# Nanobody substitutions against a Cof-like hydrolase

The target is a Cof-like hydrolase from Flavobacteriaceae, and the binder is a 115-residue nanobody.

Target sequence: MDFSNIKLVVTDMDGTLLDSNHKVSDSFYTLHQELKKNNIQFVAASGRPFYSISKKLSLIKNDIIIAAENGAYVVDDNEVILSTPIHNDFLPELFEAIEGFKDIHPVFCSRDKAYIKEKSKNLLNVISQYYTEYEIIKSPNAIIEDIYKIALYHETDSEKYIYPHVQILESKFKAIVSAKNWVDLSRIDSNKGEALKLIQDKYKIKPEETMVFGDYKNDLEMLALAKYSFAMQNAHPDVKKAANYITKTNDENGVEYILKQLIAAKKN

Starting nanobody: QVQLVESGGALVQPGGSLRLSCAASGFISRFKLLRWYRQAPGKEREWVAGMNNDSGRISYEDSVKGRFTISRDDARNTVYLQMNSLKPEDTAVYYCNVKGKGEYWGQGTQVTVSS

This is the structural model for those sequences.
């Protein structure tokens, strides 16, 4: 592997850069400073909302590009460069479809907060790990602001117990298994790959100059845009099959393990 | 940095009407969201009505739909809530809310529906 031409590093958050305690390692921040010194752009690309990613990476938030809401909301140098909310005309149909789901808990994701119907302490504890700003509502009709994503939670297996219920919606919406417990519904033309393509075009960066890390099916489009595509060892089997390389698990600092090799290659 | 001042709250008999006003210190056309909330004694604050200036979407809480109408007057920088067929259950402090880059609240105006 020849990392000498890398100009762009993109990583997912949960299951990738974040450990199983949802924390970023101290060593990552040292490695990020070395990326800056070598003029390598860094992108955090996540299903999380912008405010959650910004909080997790508060030490570097002004020095990175953030692709939030699975690519539906992209911020570069404090400027919103992409915003693709779900079309308002489709929201009534979508709200009605998910109303009947059992043991599936929707999170309605807007710019500055998430909206949830459920008051259960267990559910709120899980949801607040990802959506740190939220409001409890009686009905989705109260949500008159833009909705970028509806994240659907199931306590055991999203691919098995959520995805079959939402397949019928894929003619109008993108439905993607974004984690073991999550399926996200978003605008049909929105994904992390579209966000990465926009960034590559803006900075004139080629796939051969791009390094990407991911772990779940919402990462497949962006992995396809990089020659140096890495699946985490803990990744979904489809992601391991799609990526060109495999690294250690998130708990073993698999991102940092590769970044050390990248930085070493730049010093030669 | 935006100030909102509600007015028009009063004591009214069941079946009566009131129009609430929310005067803004700046242009209301700058805000994406214009909303009314209310808080009854001993209850949590609840959303009543809202308007999205970008999409034109207007929405109401189920218990007020068909009785309440949100509107705006850009020339006067004022948001309105027309309340018809008032019921004792509508008794609350009504708050104006606007949201754009920031979110701002008014001080509230008291509506009391009692015979």
């Amino acid at each position: 592997m020849d990392f000498s031409n890398i100009k762009l590093v993109v990583t997912d958050m949960d299951g990738t850069l974040l450990d199983s305690n949802h924390k970023v390692s101290d060593s990552f921040y040292t490695l990020h400073q070395e990326l800056k010194k070598n003029n390598i752009q860094f992108v955090a690309a996540s299903g999380r909302p912008f405010y959650s990613i910004s909080k997790k990476l508060s030490l570097i938030k002004n020095d990175i590009i953030i692709a939030a809401e699975n690519g539906a909301y992209v911020v570069d140098d404090n400027e919103v460069i992409l915003s693709t909310p779900i079309h308002n005309d489709f929201l009534p149909e979508l709200f009605e479809a998910i109303e009947g789901f059992k043991d599936i808990h929707p999170v309605f994701c807007s710019r500055d907060k998430a909206y949830i119907k459920e008051k259960s302490k267990n559910l709120l504890n899980v949801i607040s790990q990802y959506y740190t700003e939220y409001e409890i509502i009686k009905s989705p009709n109260a949500i008159i602001e833009d909705i970028y994503k509806i994240a659907l939670y199931h306590e055991t297996d999203s691919e098995k117990y959520i995805y079959p219920h939402v397949q019928i919606l894929e003619s109008k919406f993108k439905a993607i298994v974004s984690a073991k417990n999550w399926v996200d519904l978003s605008r049909i033309d929105s994904n992390k790959g579209e966000a990465l393509k926009l960034i590559q075009d803006k900075y004139k960066i080629k796939p051969e100059e791009t390094m990407v890390f991911g772990d779940y099916k919402n990462d497949l489009e962006m992995l396809a845009l990089a020659k140096y595509s890495f699946a985490m060892q803990n990744a979904h089997p489809d992601v391991k099959k799609a990526a060109n390389y495999i690294t250690k698990t998130n708990d073993e600092n698999g991102v940092e393990y590769i970044l050390k090799q990248l930085i070493a290659a730049k010093k030669n | 940095q935006v100030q909102l001042v509600e007015s028009g709250g009063a004591l009214v008999q069941p079946g009566g009407s009131l129009r609430l006003s929310c005067a803004a210190s700046g242009f209301i056309s700058r805000f994406k969201l214009l909303r009314w909330y209310r808080q009854a004694p001993g209850k949590e604050r609840e959303w009543v009505a809202g308007m999205n200036n970008d999409s034109g979407r207007i929405s109401y809480e189920d218990s007020v739909k068909g009785r309440f109408t949100i509107s705006r007057d850009d020339a006067r920088n004022t948001v309105y809530l027309q309340m018809n067929s008032l019921k004792p259950e509508d008794t609350a402090v009504y708050y104006c809310n606007v949201k754009g880059k920031g979110e701002y609240w008014g001080q509230g105006t008291q509506v009391t529906v009692s015979s």

The site consists mainly of loops and short helical stretches, including target Asn141 to Asp146, with Asn88, Arg111, Asp112 and Lys138 also contacted. Numbering is sequential along each chain, without an antibody scheme. All structures and binding effects are computed and would need experimental confirmation. Each variant is built on, and compared with, the baseline, the best design so far.

## 1. S59H

Binder Ser59, in CDR2, hydrogen-bonds to the backbone of target Asn141. Here S59H sharply lowers predicted binding. No reliable complex is obtained, so new contacts cannot be assigned. A rigid imidazole ring may fit poorly so close to the target's main chain.

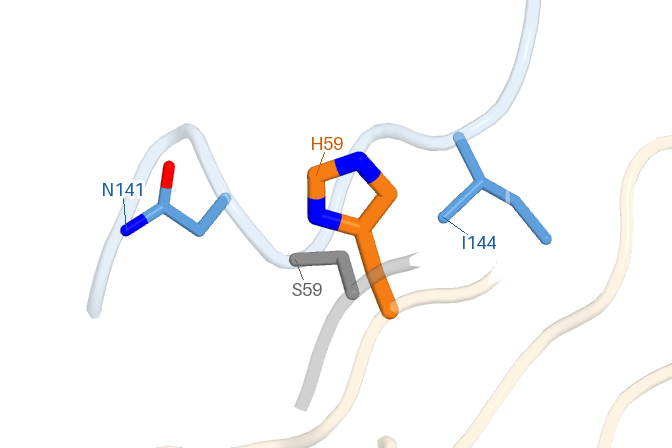
S59H beside target Asn141 and Ile144, with the old side chain gray, the new one orange and target residues blue. In every panel, a dashed line is a polar contact in that particular model; the text goes by what most predictions agree on, which may be fewer bonds.

## 2. G50A

Binder Gly50, in CDR2, only grazes target Ile144. Should G50A be made, recognition of the target is expected to deteriorate. Ala50 packs against Ile144, but the nanobody shifts. It gains salt bridges to target Glu135 and Lys119 while losing its bridge to Asp146 and its hydrogen bond to Asn88. Even a methyl group seems to crowd this spot.

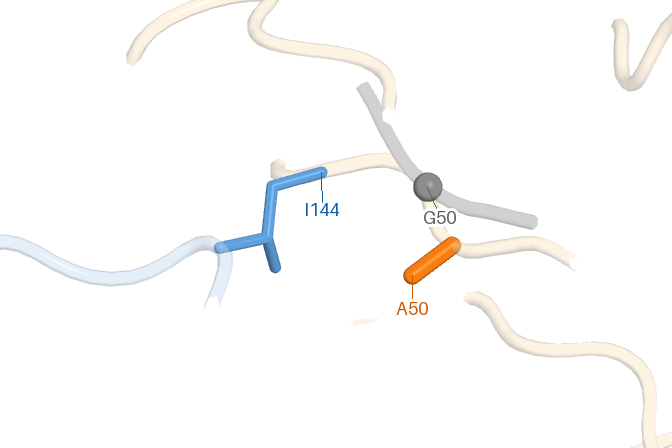
G50A with target Ile144.

## 3. E103Q

Binder Glu103, in CDR3, has no persistent contact with the target. Predicted engagement by the E103Q variant wanes. Gln103 also makes no lasting contact. Elsewhere, binder Arg57 gains packing on target Ile144, and binder Glu46 loses its salt bridge to target Lys138. The local contacts do not explain the decline.

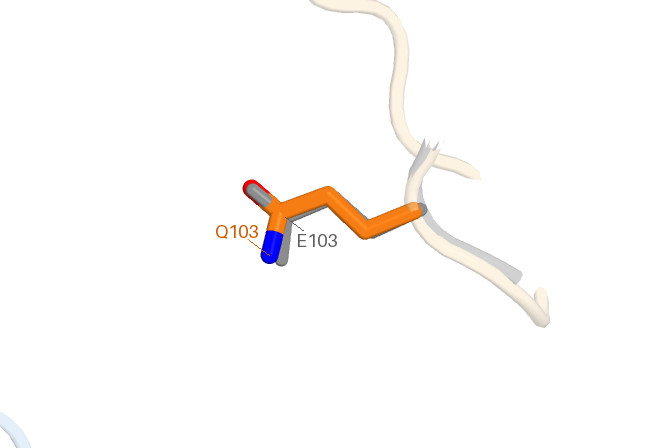
E103Q, with the earlier binder overlaid on the new pose and no target residue near enough to draw.

## 4. S59F

S59F replaces the binder hydroxyl that bonds to the backbone of target Asn141. The mutant is predicted to bind far less avidly than the baseline. It has no dependable pose. Phenylalanine cannot make the hydrogen bond and, like histidine, probably brings a ring that is hard to accommodate.

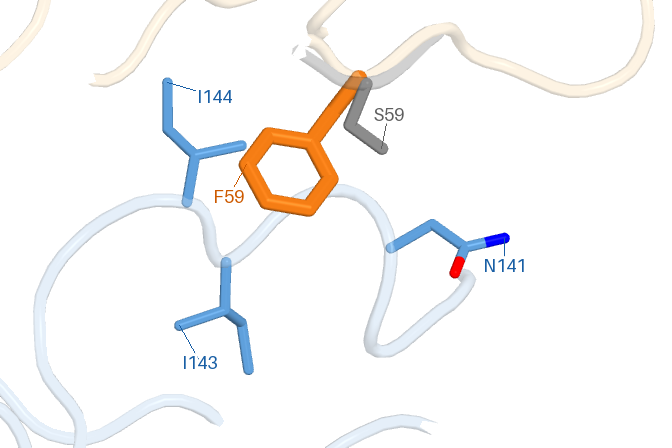
S59F overlaid on the earlier pose, with target Asn141, Ile143 and Ile144.

## 5. S59V

S59V puts a small hydrophobic group in place of the same hydrogen bond between the binder and target Asn141. The computed outcome for engagement is a large loss. Again the binder cannot be placed with confidence. Valine has no side-chain donor, and its branch next to the backbone may be awkward here.

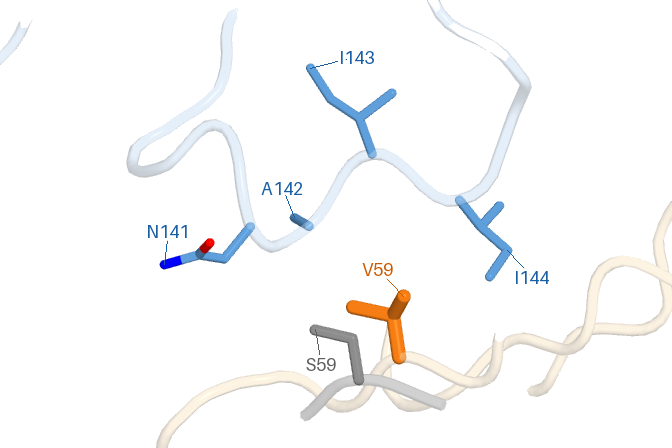
S59V with target Asn141, Ala142, Ile143 and Ile144.

## 6. S59K

S59K exchanges binder Ser59, the partner of target Asn141, for a long, charged residue. Here the substitution keeps predicted binding about steady. Lys59 hydrogen-bonds to the backbone of target Ile143 and packs on Ile144, while binder Arg57 loses its own bond to Ile143. The binder also gains contacts with target Glu135 and loses those with Asp146 and Asn88. A flexible chain ending in a donor can apparently find another backbone partner.

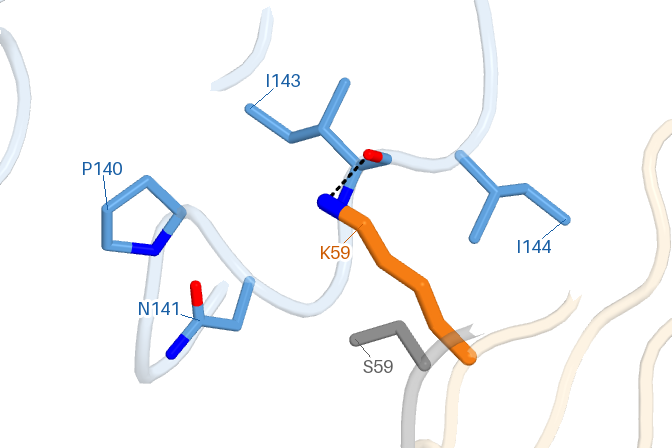
S59K with target Pro140, Asn141, Ile143 and Ile144.

## 7. S59N

S59N swaps the binder hydroxyl bonded to target Asn141 for an amide. With this substitution, recognition of the target is expected to improve, and the variant becomes the baseline.

Asn59 keeps the bond to the Asn141 backbone. Binder Tyr37 gains a hydrogen bond to target Glu135, and binder Glu44 a salt bridge to target Lys119. Links to target Asn88, Glu145 and Asp146 are lost, and binder Arg35 now lies near the like charge of target Lys113. The compact amide may preserve the backbone bond while letting the framework settle more favorably.

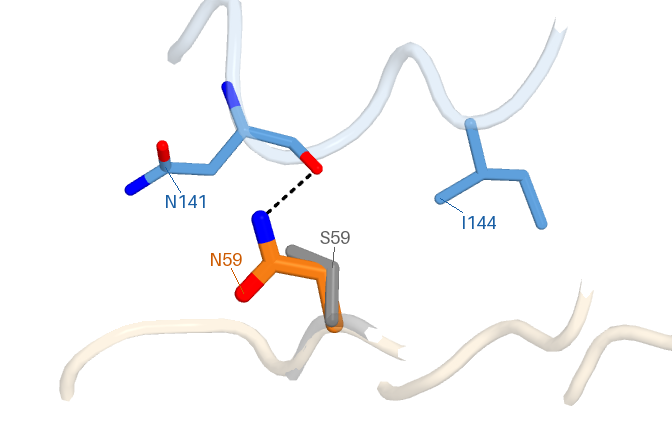
S59N with target Asn141 and Ile144.

## 8. N52Y

Binder Asn52, in CDR2, hydrogen-bonds to the backbone of target Ile144. Modelled engagement by the N52Y variant falls steeply. No credible binding arrangement emerges. Tyrosine's hydroxyl probably lies too far out to replace the short amide's bond.

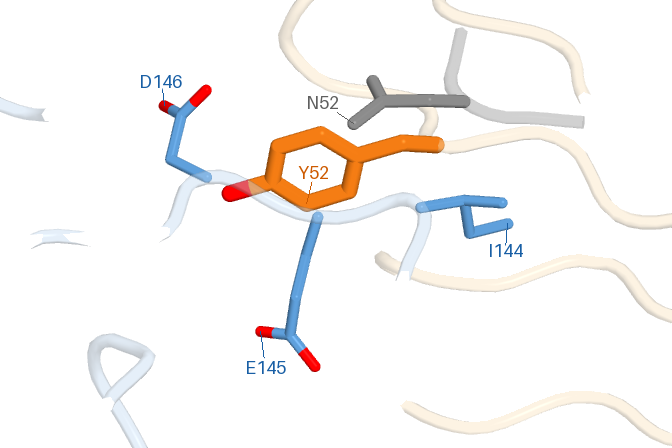
N52Y with target Ile144, Glu145 and Asp146.

## 9. L33K

Binder Leu33, in CDR1, packs against target Ile144 and Glu145. The L33K mutant is predicted to bind much less avidly than the baseline. Its position on the target is unresolved. Despite the acidic residues nearby, a charged chain is probably a poor replacement for leucine's close, nonpolar fit against Ile144.

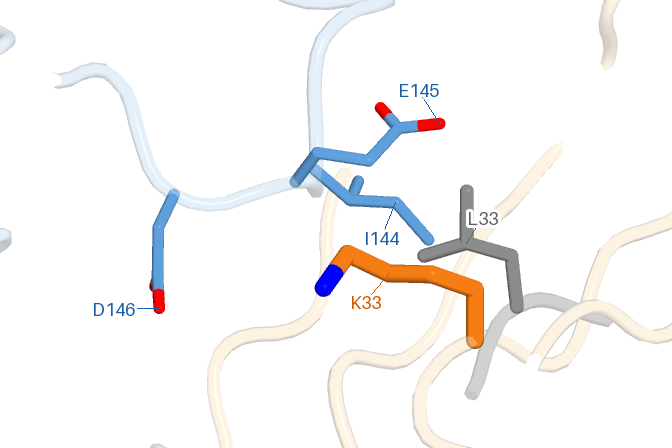
L33K with target Ile144, Glu145 and Asp146.

## 10. G50L

G50L adds a sizeable side chain where binder Gly50 lightly brushes target Ile144. The predicted outcome for engagement is a severe loss. No trustworthy pose is found. Together with the smaller penalty for alanine, this suggests that the target approaches too closely to leave room for a side chain.

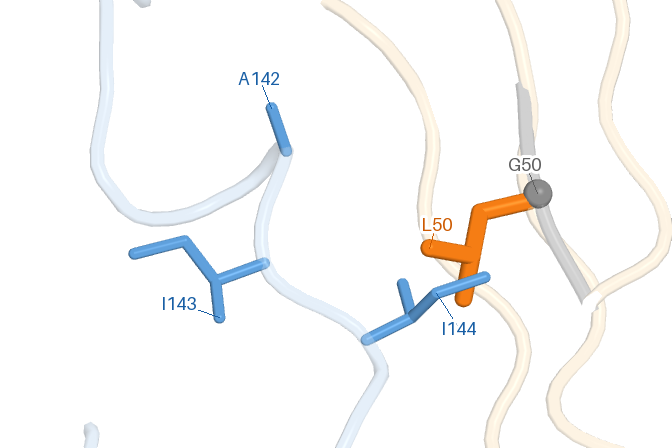
G50L overlaid on the earlier pose, with target Ala142, Ile143 and Ile144.

## 11. R57W

Binder Arg57, in CDR2, hydrogen-bonds to the backbone of target Ile143 and packs on Ile144. Here R57W raises predicted binding, and it joins S59N in the baseline. Trp57 packs against target Asn88, Ile144 and Glu145, and the backbone of binder Tyr60 gains a hydrogen bond to target Asn141. The broad indole surface likely more than repays the loss of arginine's bond.

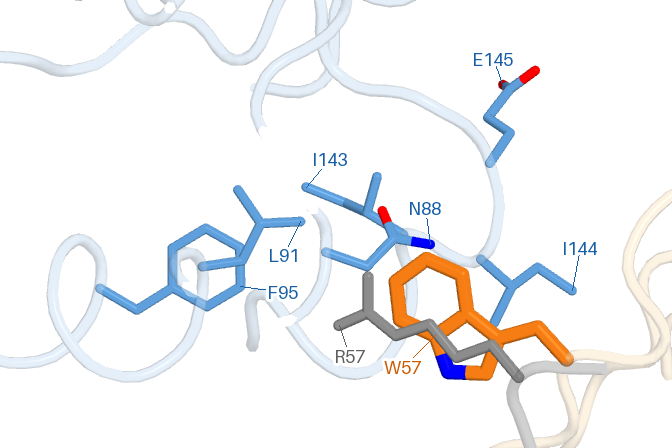
R57W with target Asn88, Leu91, Phe95, Ile143, Ile144 and Glu145.

## 12. K99Y

In the current baseline, binder Lys99, in CDR3, packs against target Lys113. Should K99Y be made, recognition is expected to improve, so the substitution is carried forward. Tyr99 retains this packing, although binder Glu103 loses a salt bridge it had by now formed with Lys113. A neutral ring may suit the lysine's aliphatic stem better than a second positive charge does.

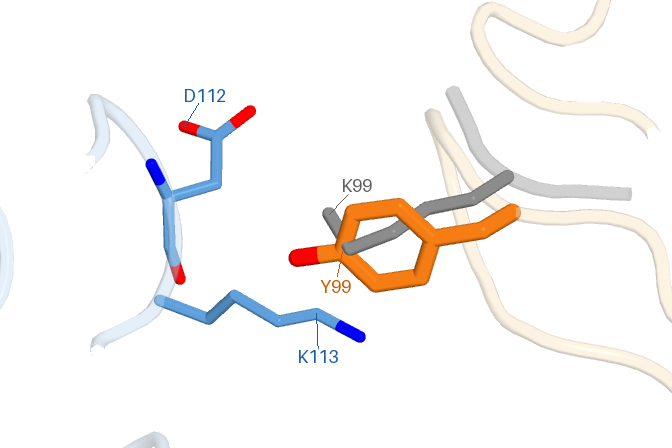
K99Y with target Asp112 and Lys113.

## 13. L33Y

Binder Leu33 now packs only on target Ile144. Computed engagement by the L33Y variant weakens greatly. Tyr33 touches both Ile144 and Glu145, and the binder gains other contacts, including a backbone hydrogen bond to target Arg111. However, binder Lys32 and Trp57 lose their contacts with target Glu145, and binder Tyr60 loses its bond to target Asn141. The larger ring probably disturbs its neighbors' fit.

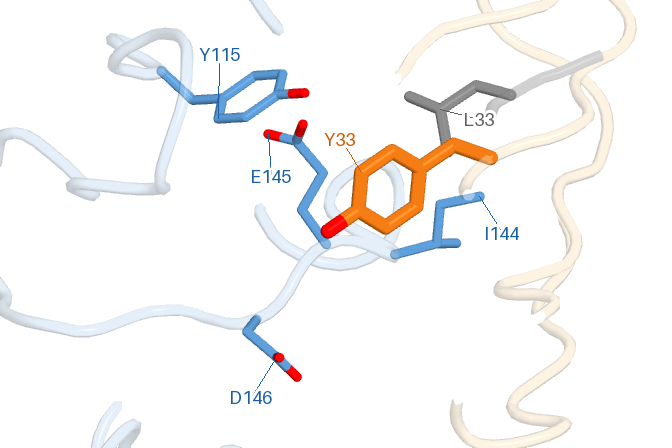
L33Y with target Tyr115, Ile144, Glu145 and Asp146.

## 14. N52L

N52L replaces binder Asn52, bonded to the backbone of target Ile144, with a nonpolar residue of similar size. The mutant is expected to bind far less avidly than the baseline. It yields no convincing complex. Since tyrosine also does poorly, the position appears to need a short hydrogen-bonding group, and matching size alone is not enough.

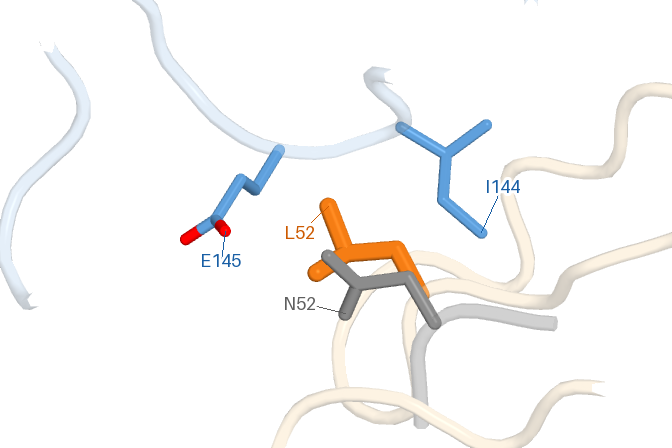
N52L with target Ile144 and Glu145.

## 15. N59M

N59M removes the binder amide that bonds to the backbone of target Asn141. The modelled outcome for engagement is a loss. Met59 packs on target Asn141 and Ile144, but both its position's hydrogen bond and that of binder Tyr60 disappear. Like lysine, flexible methionine seems to fit, yet its packing apparently cannot replace the polar bonds.

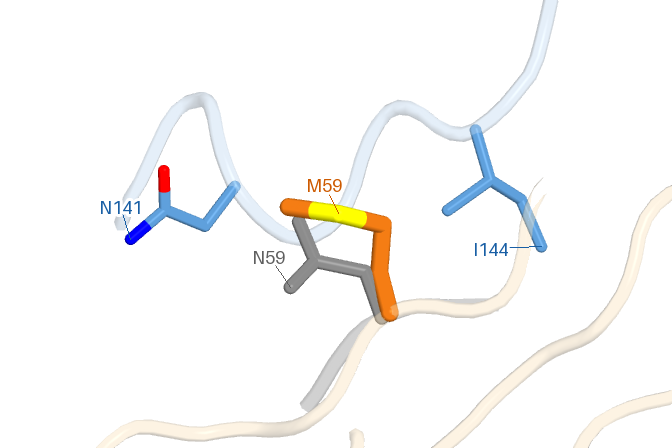
N59M with target Asn141 and Ile144.

## 16. Y99W

Binder Tyr99 packs against target Lys113. Here Y99W leaves predicted binding essentially steady, and tyrosine is retained. Trp99 packs on target Asp112 as well as Lys113. Binder Lys32 gains a salt bridge to Asp112, and binder Glu44 takes over from Glu46 in pairing with target Lys138. Either neutral aromatic appears adequate, with no evident benefit from the larger ring.

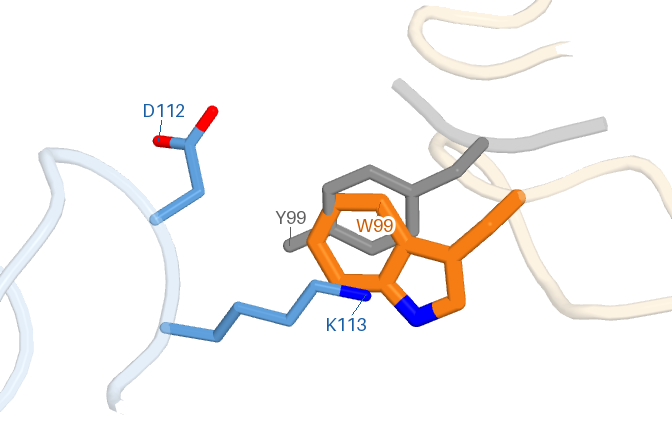
Y99W with target Asp112 and Lys113.

## Best design and target preferences

The best design is R57W+S59N+K99Y. It is predicted to bind far better than the starting nanobody, with a confidently modelled interface.

Final nanobody: QVQLVESGGALVQPGGSLRLSCAASGFISRFKLLRWYRQAPGKEREWVAGMNNDSGWINYEDSVKGRFTISRDDARNTVYLQMNSLKPEDTAVYYCNVYGKGEYWGQGTQVTVSS

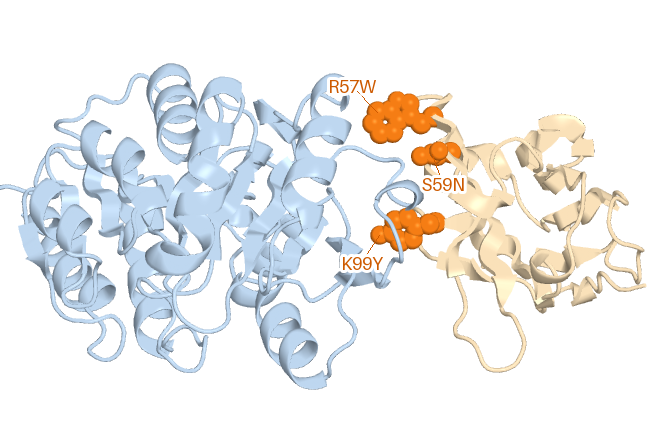
The whole final complex, with the target pale blue, the binder pale orange and the side chains that differ from the start as orange spheres.

The predictions favor a binder that combines backbone hydrogen bonds with close packing along target Asn141 to Glu145. Binder positions 52 and 59 do best with asparagine, bonding to the backbones of target Ile144 and Asn141. Binder Leu33 and the broad ring of Trp57 pack on target Ile144, while glycine at binder position 50 leaves it room. A neutral aromatic at binder position 99 suits target Lys113.

Other modelled contacts support this core, though they are not tested by substitution. Binder Trp47 packs on target Asn141 and Ala142, and binder Tyr37 hydrogen-bonds to target Glu135. Binder Lys32, Arg35, Glu44 and Glu46 form salt bridges with target Glu145, Glu135, Lys119 and Lys138, respectively.

In the binder, the predictions disfavor added bulk at position 50, lysine or tyrosine at 33, loss of the amide at 52, rings or nonpolar side chains at 59, and, for unclear reasons, glutamine at 103. Extra contacts appear to help only when the fit around target Ile144 and the bonds to the neighboring backbone are largely preserved.